# Antibody substitutions against a Bacteroidota 3-keto-disaccharide hydrolase domain-containing protein

Target sequence: MLRYVMLTLSGIIGFAHICAAQELQAVNRTVSGDAVIHLNEAPGAGIAWIKNKQFANGTIEFDVKGKNVLQQSFVGIAFHGVNDSTYDAIYFRPFNFQVPEAGRRSHAVQYISLPANDWPFLREQYPGKYEHEVNPSTDPNKWFHVKIVVTDTEATAYLNGDRCLTVTLLSKQKNGMIGYWVGNNSGGDWKNLTIN

Starting Fv, with heavy chain (HC) and light chain (LC) each numbered sequentially: VH: QVQLQQSGPRLVRPSQTLSLTCAISGDSVSTIAAAWNWIRQSPSRGLEWLGYTYYTDAWENDYAVSVKSRITVNPDTSRNQFTLQLNSVTPEDTALYYCARTLTTDGAFYWGQGTLVTVSS VL: QSALTQPASVSGSPGQSITISCTGTSSNIGGTNFVSWYQQHPDKAPKVLLYYVSKRPSGVSSRFSGSKSGNTASLTISGLQAEDQADYHCSSLAKGRGWVFGGGTKLTVL

Folding the sequences together gives this model.
Amino acid sequence: MLRYVMLTLSGIIGFAHICAAQELQAVNRTVSGDAVIHLNEAPGAGIAWIKNKQFANGTIEFDVKGKNVLQQSFVGIAFHGVNDSTYDAIYFRPFNFQVPEAGRRSHAVQYISLPANDWPFLREQYPGKYEHEVNPSTDPNKWFHVKIVVTDTEATAYLNGDRCLTVTLLSKQKNGMIGYWVGNNSGGDWKNLTIN
Amino acid sequence: QVQLQQSGPRLVRPSQTLSLTCAISGDSVSTIAAAWNWIRQSPSRGLEWLGYTYYTDAWENDYAVSVKSRITVNPDTSRNQFTLQLNSVTPEDTALYYCARTLTTDGAFYWGQGTLVTVSS
Amino acid sequence: QSALTQPASVSGSPGQSITISCTGTSSNIGGTNFVSWYQQHPDKAPKVLLYYVSKRPSGVSSRFSGSKSGNTASLTISGLQAEDQADYHCSSLAKGRGWVFGGGTKLTVL
């Protein structure tokens, strides 16, 4: 009988209720991994949308790792997605966390709302409003924790508990798809995603 | 090997604009890993960083507070060089002027040969 | 006054070791590893000896070493040679100010 020993295993079965694998729809990337999601490097932006998940307001939390290579580590989250070309994103540039140029450090975390509000337009028209530096003690080659609080009007990003960016949301849509996001020539790794 | 070659006038009259050029060989002024600096040296003030420019997807710059109202550092991609313009000079701007490259990975200055500029009537 | 404090002069004999100090604040040396040392012979441009506190560029003798503790960076030159007679400058990234330099140290080899 594992039958009455199975009463002990019934408690173990209870733990299995907690975890479910995410089903992902890849855009311009190969997605791999299980507990740690990996997106490979490729030209252009890439997304791994979480299938059957819609997001409006709430708190997004995850751990993410990029690398300290100039212009080759754009990593973050896309949300309020309508399609593969229309979404909001908040992403990080780890290669700008600890560089000597103050101008580069000011581009460490970025908000965009595509297609109309990409970083070149936002930087030119609204300098300093949709990007910011992060805590300069942050190691660009290690995991860092991200929290993003999204309301009807604003998104606020925290890196390792430090608030680093608050923006007014620019998208027309207030709900939509959510997924892992990488920029041009970038890949990355994510774990411990929660959406509440 | 990257080399920096400076040129420009050695004498400038007070109230005029000091203009210096730094030509780059062995690298591009547009390389994203570098910043392009001007530094001057005088007996009374020693070495003094003046400012830089650098490129990623757009040109950016920053300048020392002491000269910020008078200085411009400009790239010239067609000639692979960058320039210093310092407006409204006085005799106190007399110094040995250096251009210098820094890399984001090390933060060290790699210097040109220097140009002595005298500001005098 | 220079943002970073160096002794005005130091001296040593051939074969000896000497150390040059560079003292700043928590806003510069104490808060960054972008600290460098330069050697300058008369009528020559400065030449980098050390960067990122202690790293040597290719072609720089291992006789030059660097360290940092708190707000003070140090350059050590071992096995002094006549050609080491020069001016020595430190630099540091400075929060909100770009780059700052020490006042320089004249090394005399006796």

Every structure and every effect on binding described here comes from computational prediction, not measurement.

## Mutant 1

Phenylalanine in place of HC Tyr54, in CDR-H2, is predicted to bind better, and this mutant becomes the incumbent, the design on which further substitutions are made. Either ring rests against target Glu101, Gly103 and Arg104. Removing the hydroxyl costs a hydrogen bond to the Arg104 backbone, but the backbone of HC Ala34 gains one to that arginine. The ring appears to matter more than its hydroxyl.

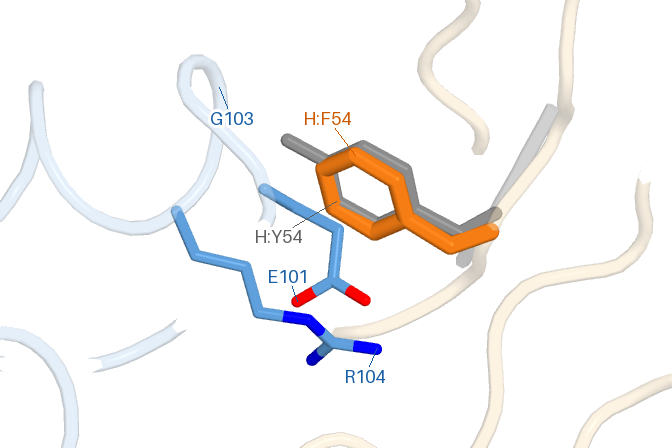
Phenylalanine (orange) in place of HC Tyr54 (gray), with target Glu101, Gly103 and Arg104 (blue). Each close-up shows one of several predicted models, with close polar atoms joined by dashes; the text goes by what most predictions agree on, which may be fewer bonds.

## Mutant 2

Tyrosine in place of HC Phe54, aspartate in place of HC Tyr55, and tryptophan in place of both HC Asp57 and HC Thr104 come out far behind in the prediction. In the incumbent, Asp57 hydrogen-bonds to target Gln71, and Thr104 lies against target Val99 and Arg104. Tryptophan may be too bulky at HC 104, but the mutant cannot be placed reliably, and no substitution can be blamed alone.

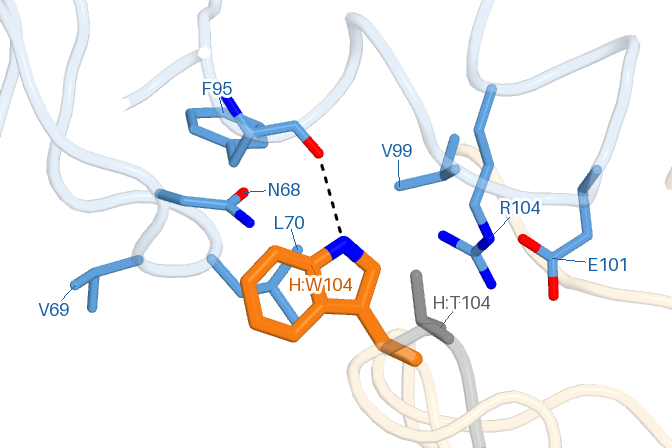
Tryptophan in place of HC Thr104, with target residues including Leu70, Val99, Glu101 and Arg104.

## Mutant 3

With tryptophan in place of HC Phe54, isoleucine in place of HC Asp57, valine in place of HC Gly107 and proline in place of LC Phe34, the antibody is predicted to bind much worse. Proline removes a ring that covers target Gln98, Val99 and Pro100, while HC 54 and 107 both grow. Any of these could disturb the fit, but the new contacts are too uncertain to read.

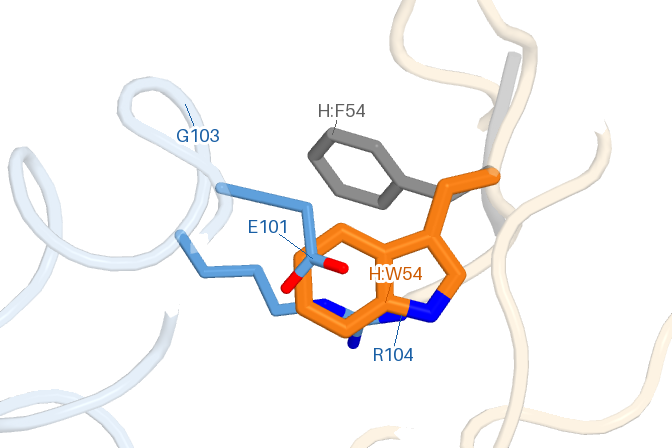
Tryptophan in place of HC Phe54, overlaid on the incumbent's pose beside target Glu101, Gly103 and Arg104.

## Mutant 4

Arginine in place of HC Ala34, asparagine in place of both HC Thr56 and HC Asp57, and glycine in place of LC Leu93 are expected to reduce affinity sharply. No dependable binding arrangement emerges. Glycine removes the side chain through which LC Leu93 meets target Pro100, one plausible cost among several.

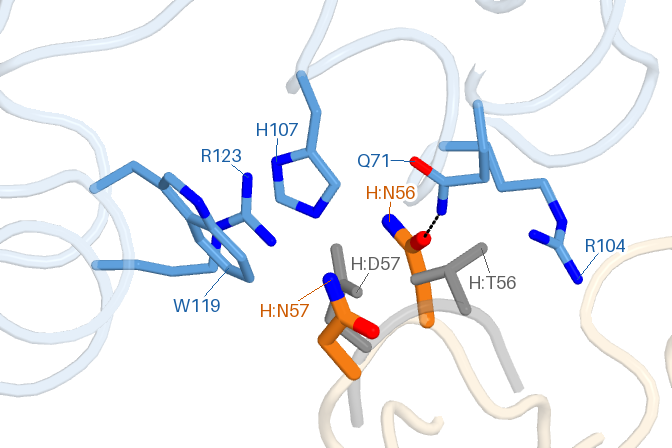
Asparagines in place of HC Thr56 and Asp57, with target Gln71, Arg104, His107, Trp119 and Arg123.

## Mutant 5

Lysine in place of HC Ala33, tyrosine in place of both HC Phe54 and HC Asp57, and asparagine in place of HC Thr102 are together predicted to be beneficial, and all are carried forward.

Lys33 lies against target Leu70, which alanine only grazes. Tyr57 trades aspartate's hydrogen bond to target Gln71 for packing and keeps the contact with target Trp119. Tyr54 regains its bond to the target Arg104 backbone, and HC Thr104 also bonds to that arginine, while Asn102 stays marginal. Hydrogen bonds from HC Ala34, Tyr52 and Glu60 disappear. Added packing may outweigh those losses, though the credit belongs to the whole set.

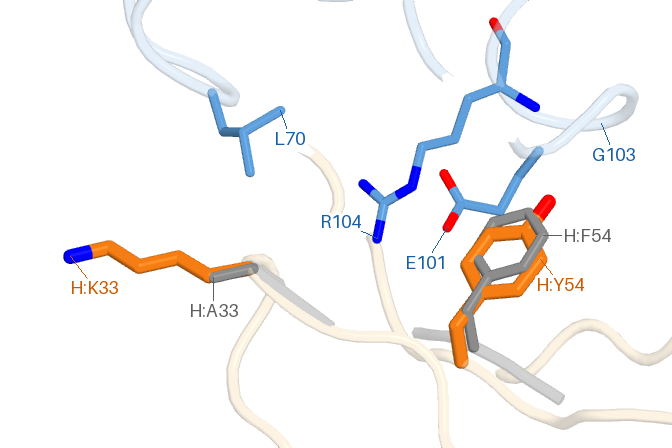
Tyrosine in place of HC Phe54 and lysine in place of HC Ala33, with target Leu70, Glu101, Gly103 and Arg104.

## Mutant 6

Leucine in place of HC Ile32, in CDR-H1, is predicted to be deleterious. Isoleucine touches target Leu70 and Gln71. Leucine keeps Gln71 and the hydrogen bond from its own backbone to target Arg104, but loses Leu70. HC Tyr57 also leaves Gln71, and new contacts with target Gly103 and Arg104 do not compensate. Since the side chains are isomers, isoleucine's branching probably fits this loop better.

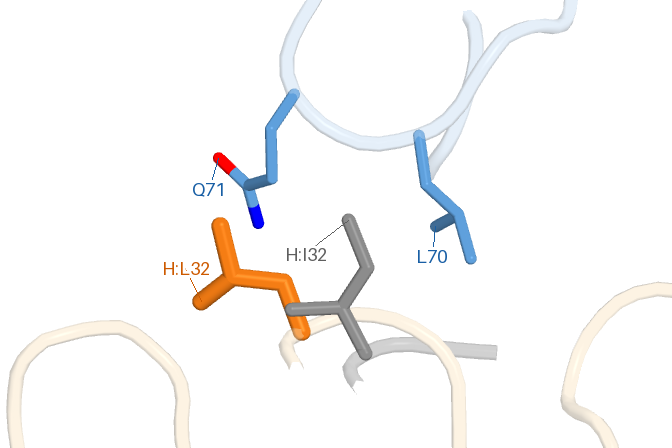
Leucine in place of HC Ile32, beside target Leu70 and Gln71.

## Mutant 7

Combining threonine in place of HC Ile32, tryptophan in place of HC Tyr54, and serine in place of both HC Tyr57 and HC Thr104 is expected to reduce affinity greatly. The smaller residues offer less surface where the incumbent meets target Leu70, Trp119 and Val99. Lost packing is a reasonable guess, but there is no trustworthy complex to confirm it.

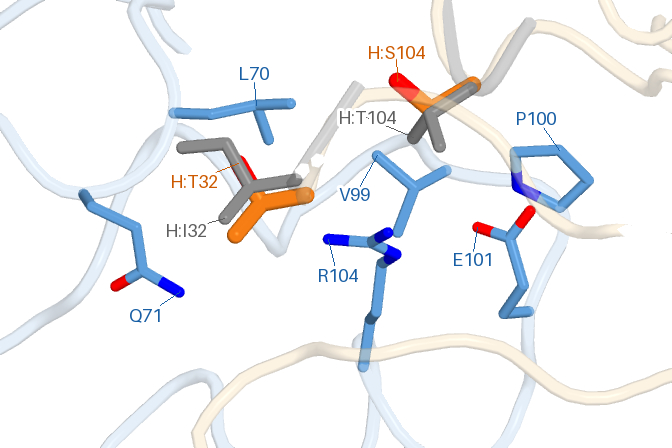
Serine in place of HC Thr104 and threonine in place of HC Ile32, overlaid on the incumbent's pose near target Leu70, Gln71, Val99 and Arg104.

## Mutant 8

Histidine in place of LC Phe34, in CDR-L1, comes out ahead in the prediction and joins the incumbent. Phenylalanine rests on target Gln98, Val99 and Pro100. Histidine packs only against Pro100 but adds a hydrogen bond to the Gln98 backbone. A flat ring with polar nitrogens seems to suit this loop, even though HC Thr104 loses its bond to target Arg104.

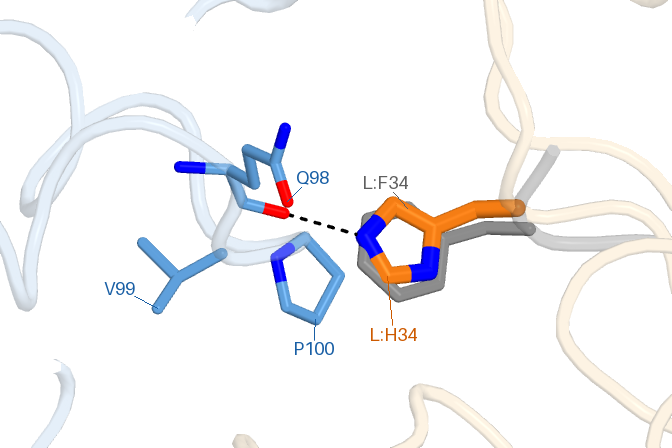
Histidine in place of LC Phe34, with target Gln98, Val99 and Pro100.

## Mutant 9

Valine in place of LC His34 is predicted to bind far worse. The mutant's position on the target is uncertain, but valine's side chain can neither hydrogen-bond to target Gln98 nor lay a ring on Pro100. Since phenylalanine also lacks that bond yet supports a defined complex, losing the ring may be the greater cost.

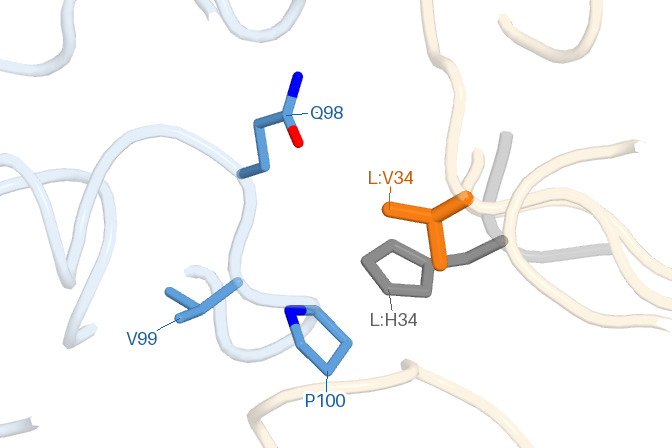
Valine in place of LC His34, with target Gln98, Val99 and Pro100.

## Mutant 10

Serine in place of HC Lys33 is expected to reduce affinity. Like the original alanine, serine hardly reaches target Leu70. This suggests that lysine contributes through its long hydrocarbon stem, which can pack against a leucine.

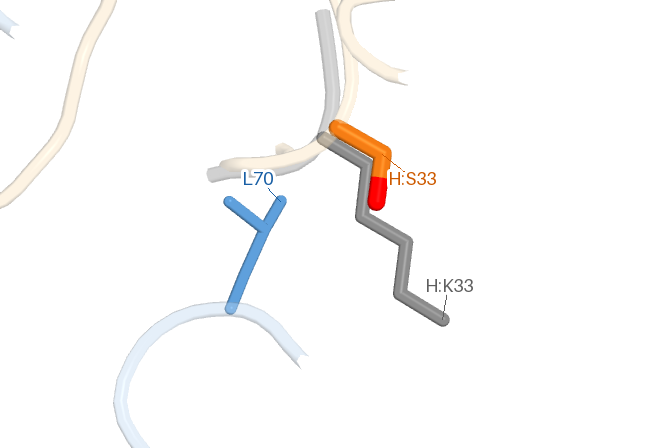
Serine in place of HC Lys33, beside target Leu70.

## Mutant 11

With tyrosine in place of HC Ile32, lysine in place of HC Ala35, valine in place of HC Tyr54 and phenylalanine in place of HC Thr104, the design falls far behind in the prediction. Ala35, Tyr54 and Thr104 all contact target Glu101 in the incumbent, and Thr104 hydrogen-bonds to it. Larger residues at HC 35 and 104 may crowd the glutamate, although no reliable structure shows this.

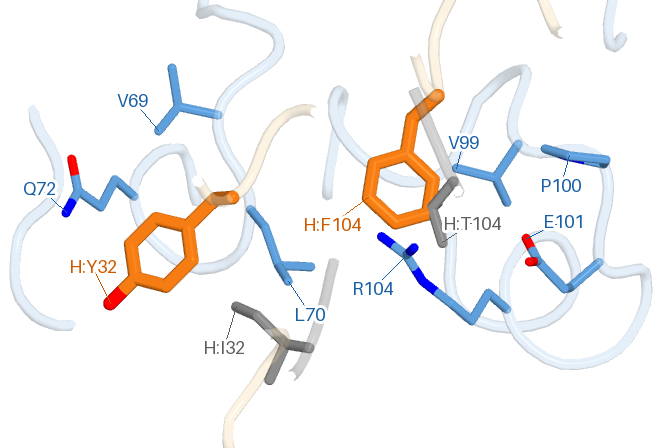
Phenylalanine in place of HC Thr104 and tyrosine in place of HC Ile32, near target Leu70, Val99, Glu101 and Arg104.

## Mutant 12

Phenylalanine in place of both HC Tyr54 and LC Tyr52, with serine in place of both HC Thr104 and LC Trp99, is predicted to be strongly deleterious. The new contacts cannot be assigned. Phenylalanine has already been tolerated at HC 54, so suspicion falls on LC Tyr52's lost bond to target Gln98, or on reduced packing where Thr104 meets target Val99 and Trp99 meets target Pro100.

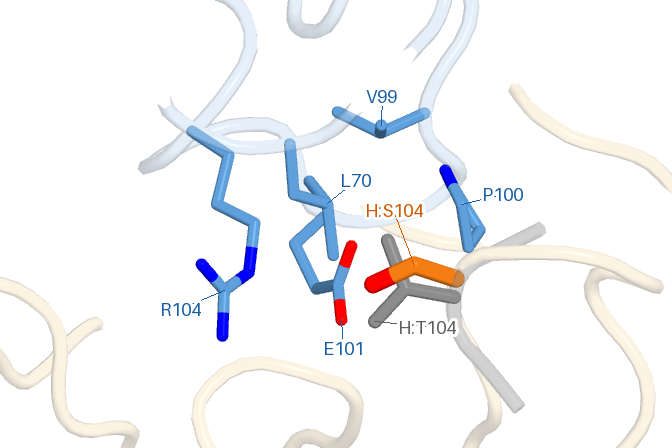
Serine in place of HC Thr104, with target Leu70, Val99, Pro100, Glu101 and Arg104.

## Mutant 13

Phenylalanine in place of both HC Tyr54 and LC Tyr52, lysine in place of HC Ala58 and glutamine in place of HC Asp106 are expected to enhance affinity, giving a new incumbent. Phe54 adds target Gly103 to its contacts, LC Phe52 gives up the bond to target Gln98, and HC Tyr57 exchanges target Gln71 for Arg123. HC 58 and 106 make no consistent contact before or after, so the contacts do not clearly explain the gain. Both phenylalanines also occur in mutant 12, which implicates that mutant's serines.

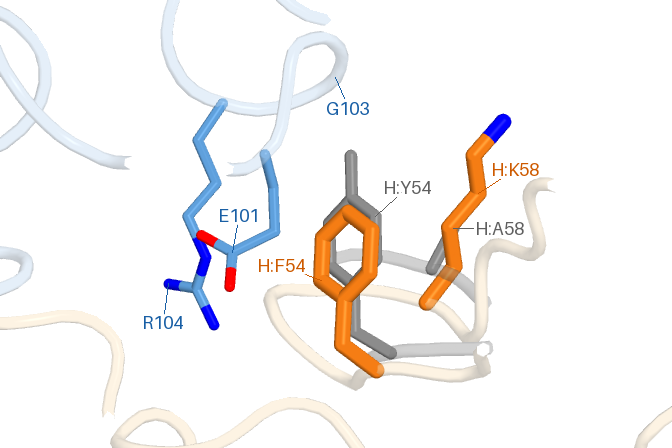
Phenylalanine in place of HC Tyr54 and lysine in place of HC Ala58, with target Glu101, Gly103 and Arg104.

## Mutant 14

Valine in place of HC Gly107, in CDR-H3, is predicted to bind much worse. Valine presses against target Pro100, which glycine only brushes, but HC Thr104 loses both its packing and its hydrogen bond with target Glu101. Glycine probably provides the room or backbone freedom this CDR needs to reach the glutamate.

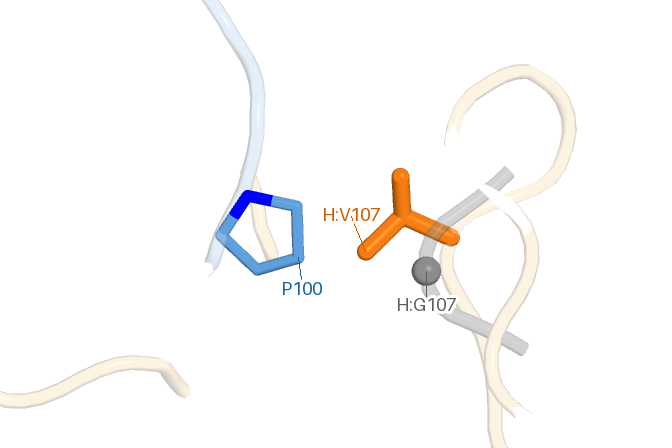
Valine in place of HC Gly107, beside target Pro100.

## What the target wants

Mutant 13, predicted to bind far better than the starting antibody, is the best design overall: VH: QVQLQQSGPRLVRPSQTLSLTCAISGDSVSTIKAAWNWIRQSPSRGLEWLGYTFYTYKWENDYAVSVKSRITVNPDTSRNQFTLQLNSVTPEDTALYYCARNLTTQGAFYWGQGTLVTVSS VL: QSALTQPASVSGSPGQSITISCTGTSSNIGGTNHVSWYQQHPDKAPKVLLYFVSKRPSGVSSRFSGSKSGNTASLTISGLQAEDQADYHCSSLAKGRGWVFGGGTKLTVL

It carries HC Lys33, Phe54, Tyr57, Lys58, Asn102 and Gln106, with LC His34 and Phe52.

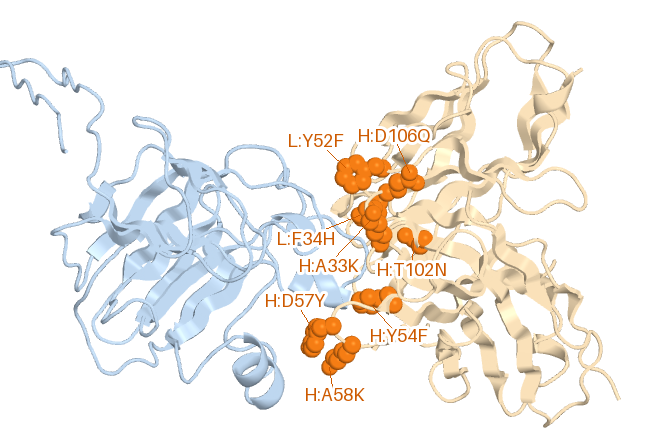
The final complex, with the target pale blue, the antibody pale orange and substituted side chains as orange spheres.

The predictions favor a binder that surrounds the target's Gln98 to Arg104 stretch while holding nearby Leu70. Around target Pro100, they favor a ring at LC 34, preferably histidine, alongside LC Leu93 and Trp99. Around target Glu101 and Arg104, they favor phenylalanine at HC 54, with tyrosine tolerated, and compact HC Ala35 and Thr104. Target Leu70 is best served by branched HC Ile32 and long HC Lys33, while HC Tyr57 supplies a ring for target Trp119 and Arg123.

Single substitutions argue against leucine at HC 32, serine at HC 33 and especially valine at LC 34 or HC 107. Every mutant that replaces HC Thr104 is also predicted to bind far worse, although that position is never changed alone.